Editing a Minibinder Against a Bacteroidota dTTP/UTP Pyrophosphatase

The target, a dTTP/UTP pyrophosphatase or one domain of it: MNSNRKLILASNSPRRKELLGQLGLTFEVKVKEVAEDYPEHLQRAQVAEYLANHKAEAYRADLQDEILITADTIVCLDNLVLNKPADEAEACRMLRQLSGKVHEVITGVCLLSQEKKDLFHDITQVHFRSLSEAEISYYVQNYQPYDKAGAYGAQEWMGMVAIDRIEGSYFNVMGLPVHLLYARLEKFTG

The starting binder, 64 residues long: GLEDFTREERIAIFKRMIRHFLEQEPEKFTKDQVFQFFKWFYEIGDNPEFREELREAIEEVFAE

Predicted structure:
């Protein structure tokens, strides 16, 4: 990395902090509350990029010499964005929709400084085996995945039984496409 | 979590995910790097049974 500029990670995600740190980068964490709404006409990667960008713009006035990193990870089944489920019924519905299908985990990333912005994304395909109603009910009742897009976590029981195949970056599934981020950050600072 | 599975089931889960990881990440990883990643991924912590099972799964996949 060819810059002395301070990096700011706009995320309190322990997984994102760990992933960024594994690149050997020093950074400060700053988090602002930003609305997670997005225009309904946006689809797939447009949503992830919009959310990462929207979050980044909340910091623009505060930046001096720093480079800000924002990220937002979504789950898509075709053009349907599966947000965090509001309740048990919605969580079960989402898992039924994912059952036996291929869905996408998409992370939008924004690099922002006083003088420039780079907005990009990465996509990983995740294949689910067919799930029984008993498996879905068990997971939702015992894990209460209401804080997770798509109503599941890859590291939890559901990921262990349902994920048949992952095509793309595991790091993207965990919340930050570190190889792409590193390459983009080198260009951004070079 | 992992305690919901038998030993054999956990090892099978680990082996499946390790194989996919190595196929999708073109960088060469050592056994220790794979261990640290999946210990972190599954939040195994200091659990000695799960750590031993993960090591066994790694040895088996690397022997393939």
């Amino acid at each position: 990395m060819n810059s002395n500029r301070k990096l700011i990670l706009a995320s309190n995600s322990p997984r994102r902090k760990e992933l960024l740190g594994q690149l050997g980068l020093t950074f400060e964490v700053k988090v602002k509350e930003v609305a997670e709404d997005y225009p309904e006409h946006l689809q797939r990667a447009q949503v992830a990029e919009y959310l990462a960008n929207h979050k980044a713009e909340a910091y623009r006035a505060d930046l001096q010499d720093e480079i800000l990193i924002t990220a937002d990870t979504i789950v898509c089944l075709d053009n349907l964005v599966l947000n965090k489920p509001a309740d048990e019924a919605e969580a079960c519905r989402m898992l039924r929709q994912l059952s036996g299908k291929v869905h996408e985990v998409i992370t939008g990333v924004c690099l922002l400084s006083q003088e420039k912005k780079d907005l990009f994304h990465d996509i990983t395909q995740v294949h689910f085996r067919s799930l029984s109603e008993a498996e879905i009910s068990y997971y939702v009742q015992n894990y209460q995945p209401y804080d997770k897009a798509g109503a599941y976590g890859a590291q939890e029981w559901m990921g262990m039984v349902a994920i048949d195949r992952i095509e793309g970056s595991y790091f993207n599934v965990m919340g930050l496409p570190v190889h792409l981020l590193y390459a983009r950050l080198e260009k951004f600072t070079g | 979590g992992l305690e919901d599975f038998t030993r054999e089931e956990r090892i099978a889960i680990f082996k499946r995910m390790i194989r996919h990881f190595l196929e999708q990440e073109p960088e060469k990883f050592t056994k220790d790097q794979v261990f640290q990643f999946f210990k972190w991924f599954y939040e195994i912590g200091d659990n000695p049974e799960f750590r031993e099972e993960l090591r066994e799964a790694i040895e088996e996949v690397f022997a393939e």

The site centers on a hydrophobic surface formed by target Trp157, Met160, Val161, Ile163, Tyr170, Phe171 and Met174. The binder's first helix hydrogen-bonds to the neighboring target backbone, while its second helix supplies aromatic side chains and reaches target Arg15, Glu18 and Leu19. Every structure and effect described here is computed rather than measured. Each candidate edits the best binder so far, called the working design, and is compared with it.

1. Arg16→Met + Trp40→Leu. Binder Arg16 hydrogen-bonds to the backbone of target Met160 and Ile163, and binder Trp40 rests against target Arg15, Glu18, Leu19 and Met174. The prediction: probably a worse binder. The candidate cannot be placed reliably on the target, and the two edits' effects cannot be separated.

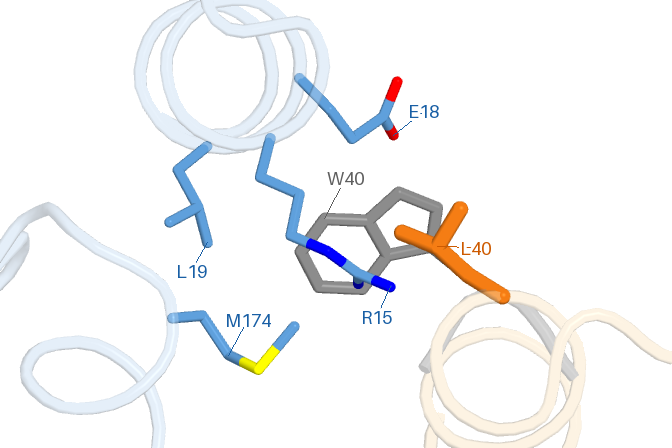
Trp40→Leu overlaid on the earlier pose, with the old side chain gray, the new one orange, and target Arg15, Glu18, Leu19 and Met174 blue. Each close-up shows one of several predicted models, with close polar atoms joined by dashes; the text follows the consensus of the predictions, so the two can differ.

2. Trp40→Leu. The tryptophan spanning those four target residues is now replaced alone. All told, this variant is predicted to bind more weakly. Its position is again uncertain, suggesting that this design relies on the broad indole ring to seat its second helix.

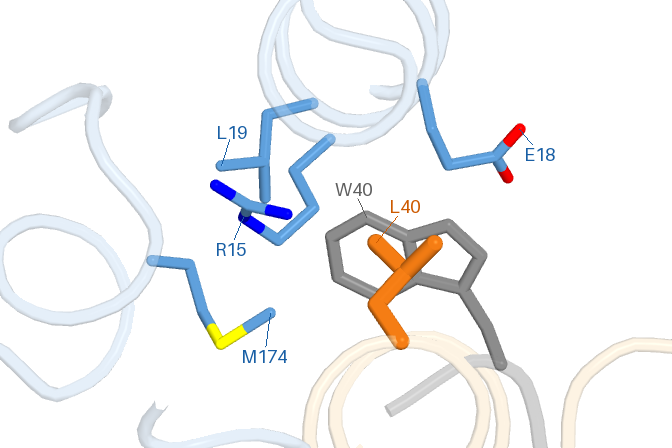
Trp40→Leu beside target Arg15, Glu18, Leu19 and Met174.

3. Arg51→Gln. This arginine, in the binder's third helix, makes no lasting contact with the target. The edit yields a predicted equivalent of the working design and is not kept. Glutamine also stays clear of the target, which probably explains the neutral result.

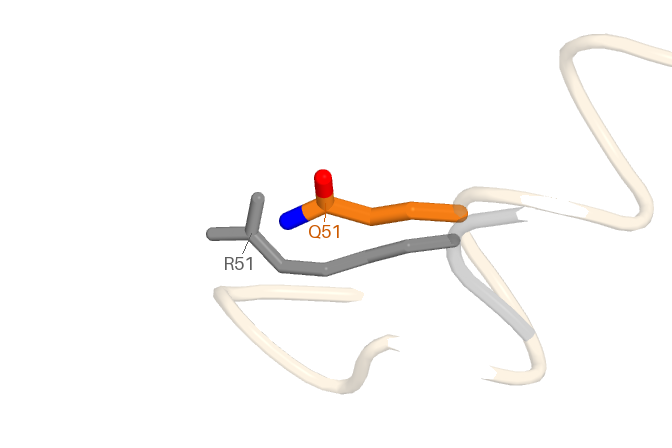
Arg51→Gln, with no target residue near enough to draw.

4. Met17→His + Gln24→Asn. In the first helix, the methionine touches target Ile163 and Tyr170, while the glutamine hydrogen-bonds to the backbone of target Ile166 and Gly168. In this variant, the binder's modelled hold is far stronger, and both edits are carried forward. Histidine keeps methionine's contacts and adds a side-chain hydrogen bond to target Tyr170. The shorter asparagine preserves both backbone bonds, and binder Glu25 gains a bond to target Ser169. A closer polar fit is plausible, though neither edit can be credited alone.

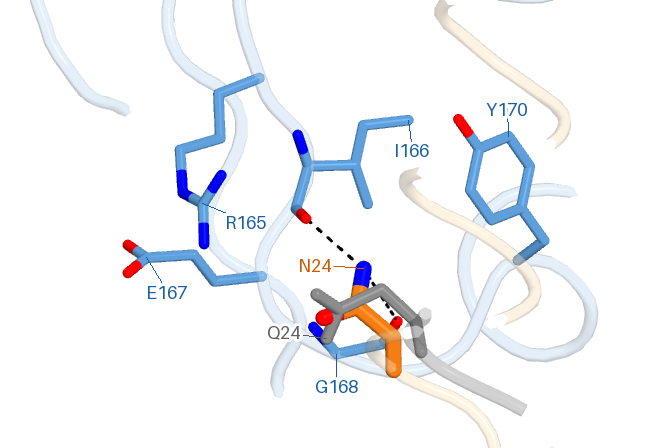
Gln24→Asn beside target Ile166, Glu167 and Gly168.

5. His20→Glu + Asn24→His. Binder His20, also in the first helix, lies against target Arg165 and Tyr170, and binder Asn24 makes the backbone bonds just described. Relative to the working design, the pair weakens the predicted association. Glutamate retains the packing at position 20, but histidine at 24 loses both bonds, a likely source of the decline.

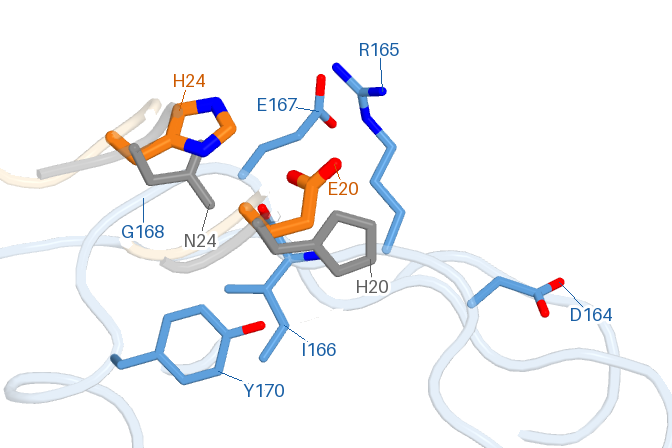
His20→Glu + Asn24→His beside target Arg165, Ile166, Glu167, Gly168 and Tyr170.

6. Glu23→Val. This first-helix glutamate only grazes target Arg165. By the model's reckoning, the variant is a weaker binder. Valine makes no persistent contact, and the contacts explain little. Lost charge attraction or valine's low helix propensity may be responsible.

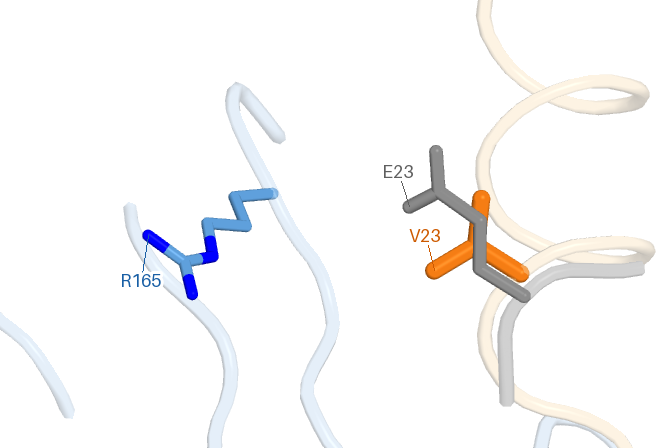
Glu23→Val near target Arg165.

7. His20→Asn. The histidine leans on target Arg165 and Tyr170. The prediction: probably a better binder, which becomes the working design. Asparagine keeps those contacts, touches target Ile166, and hydrogen-bonds to both that residue's backbone and target Tyr170. Its compact amide, both donor and acceptor, appears well suited to bridging them.

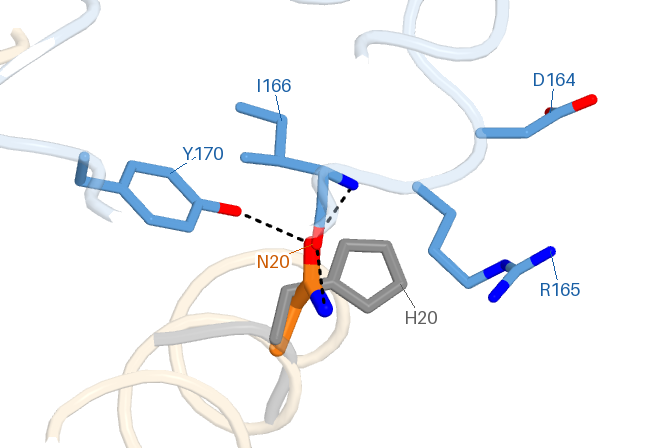
His20→Asn beside target Asp164, Arg165, Ile166 and Tyr170.

8. His17→Met + Asn20→His. Both outgoing side chains hydrogen-bond to target Tyr170. All told, the variant is expected to bind far more weakly. No dependable bound arrangement emerges. Of the adopted edits only binder Asn24 remains, so it seems insufficient without the polar pair around that tyrosine.

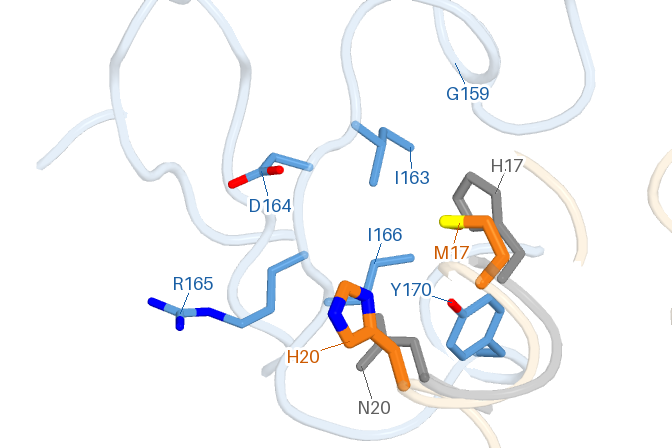
His17→Met + Asn20→His beside target Ile163, Arg165, Ile166 and Tyr170.

9. Phe5→Trp. In the binder's opening loop, the phenylalanine nestles among target Trp157, Met160 and Val161. Applied to this binder, the edit yields looser predicted binding. Of those partners tryptophan retains only Val161, and binder His17 loses its packing against target Tyr170. The larger ring probably fits the patch poorly.

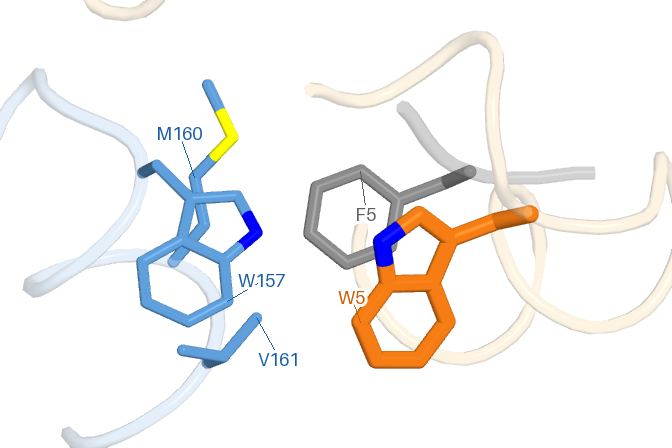
Phe5→Trp beside target Trp157, Met160 and Val161.

10. Glu25→Leu. From the loop after the first helix, the glutamate touches target Ser169 and Phe171 and hydrogen-bonds to the backbone of target Tyr170. In this variant, the computed hold is weaker. Leucine's side chain cannot hydrogen-bond and touches only target Phe171. Binder Asn20 also loses both its bonds, suggesting that the glutamate helps position the adjoining helix.

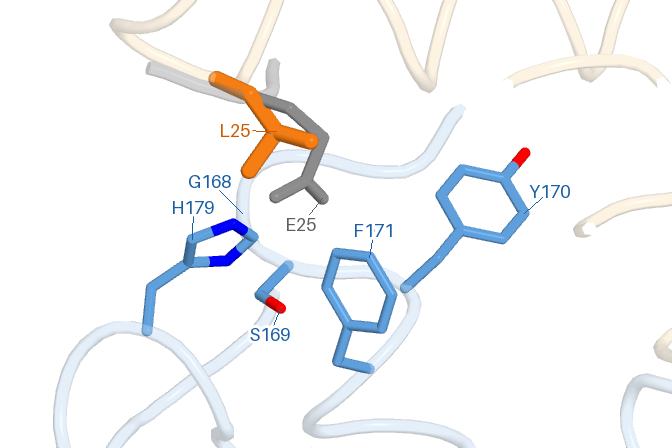
Glu25→Leu beside target Ser169, Tyr170 and Phe171.

11. Arg16→Tyr + Trp40→Glu. The arginine bonds to the target backbone, and the tryptophan covers the patch around target Glu18 and Met174. Relative to the working design, these edits greatly weaken the predicted association. The binder's placement is unresolved. Lost backbone bonds and a negative charge near target Glu18 are both possible causes.

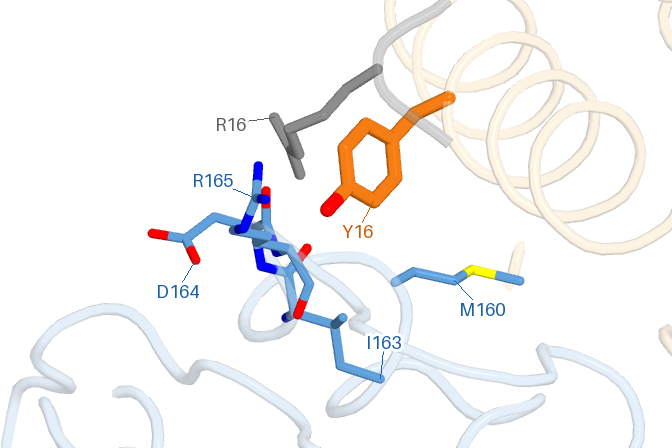
Arg16→Tyr beside target Met160, Ile163, Asp164 and Arg165.

12. Arg16→Glu + Phe38→Val. The arginine reaches the backbone of target Met160 and Ile163, and the second-helix phenylalanine meets target Tyr170. By the model's reckoning, this is a far weaker binder, with no trustworthy pose. Glutamate cannot donate hydrogen bonds to backbone carbonyls, and valine lacks phenylalanine's reach, so either may contribute.

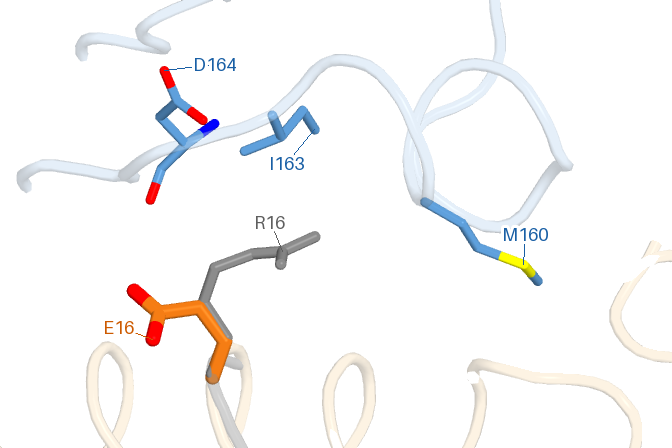
Arg16→Glu overlaid on the earlier pose, beside target Met160, Ile163 and Asp164.

13. Arg16→Pro + Glu25→Leu. Both outgoing residues hydrogen-bond to the target backbone. The prediction: probably a much worse binder. Proline makes no stable contact, leucine packs without bonding, and binder Asn20 loses its bond to target Tyr170. The decline exceeds that for Glu25→Leu alone, implicating proline, which removes arginine's bonds and may distort the helix.

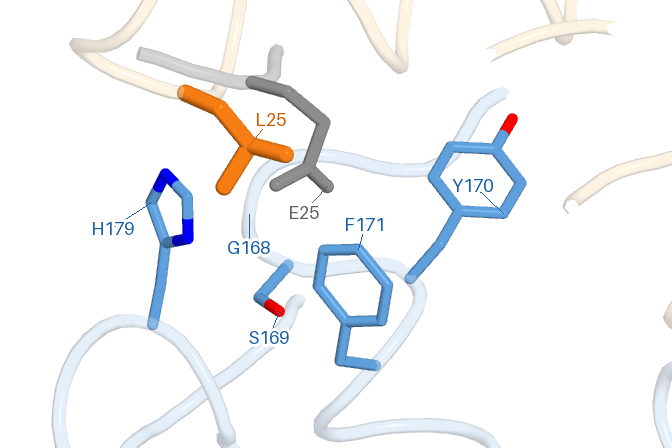
Glu25→Leu near target Gly168, Ser169, Tyr170, Phe171 and His179.

14. Phe29→Tyr + Trp40→Leu + Glu59→Ala. The loop phenylalanine touches target Phe171, the tryptophan covers target Arg15, Glu18, Leu19 and Met174, and the third-helix glutamate has no regular target partner. All told, the variant is predicted to bind more strongly, and all three edits are kept. Tyrosine hydrogen-bonds to target His179, leucine retains target Glu18 and Met174, and alanine stays off the interface. Binder Phe37 now reaches target Met174, and the backbone of binder Phe41 bonds to target Arg15, although binder Arg16 loses its bond to target Ile163. Leucine was unfavorable in candidate 2, so its effect seems to depend on context. Perhaps, with anchors added elsewhere, a smaller side chain lets the second helix settle closer, but no single edit is isolated here.

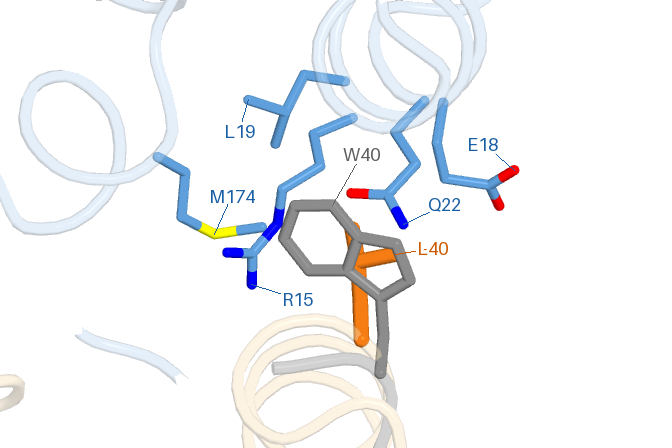
Trp40→Leu beside target Arg15, Glu18, Leu19, Gln22 and Met174.

15. Phe38→Met + Glu49→Ile. The phenylalanine presses against target Tyr170, while the third-helix glutamate has no lasting target contact. Applied together, the edits yield looser predicted binding. Neither new residue holds a contact, and binder His17 loses its backbone bond to target Tyr170, suggesting a disturbance around that ring.

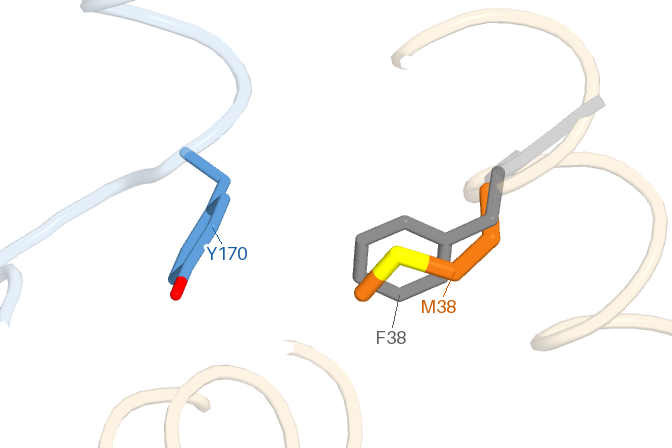
Phe38→Met beside target Tyr170.

16. Phe38→Met. The same neighbor of target Tyr170 is replaced alone. In this variant, the modelled hold is again weaker. The packing and binder His17's backbone bond both disappear, so this edit suffices for a decline. Flexible methionine probably cannot buttress the tyrosine as a rigid ring does.

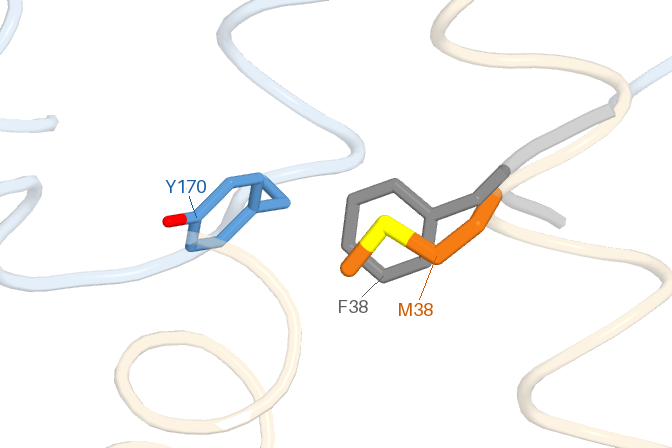
Phe38→Met as a single edit, beside target Tyr170.

The best design is candidate 14, predicted to bind far more strongly than the start. It carries Met17→His + His20→Asn + Gln24→Asn + Phe29→Tyr + Trp40→Leu + Glu59→Ala.

Its sequence: GLEDFTREERIAIFKRHIRNFLENEPEKYTKDQVFQFFKLFYEIGDNPEFREELREAIAEVFAE

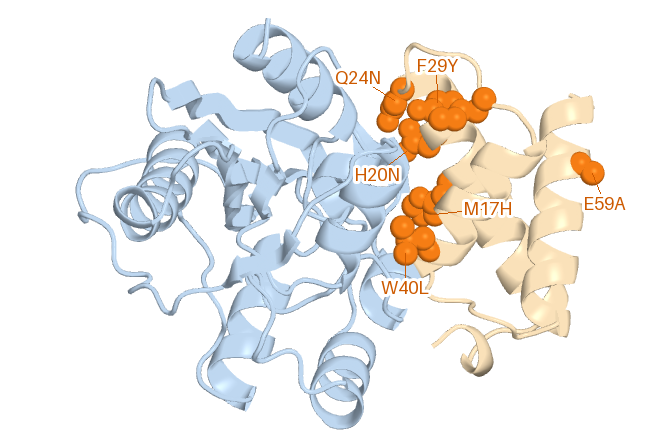
The final complex, with the target pale blue, the binder pale orange, and side chains that differ from the start as orange spheres.

The predictions favor a binder that surrounds target Tyr170 with both polar and aromatic partners: binder His17 and Asn20 for hydrogen bonds, and Phe21, Phe37 and Phe38 for packing. They also favor side chains able to bond to the target backbone, as binder Arg16, Asn24 and Glu25 can, although the glutamate's bond is absent from the final model. Phenylalanine at binder position 5 suits the patch around target Met160. Binder Tyr29 and Leu40 are supported only as a group with Ala59.

The predictions disfavor a larger ring at binder position 5, aliphatic replacements at 23 and 25, loss of the ring at 38, and leucine at 40 in the otherwise unedited binder. Every candidate lacking binder Arg16 also fares worse, though each carries a second edit.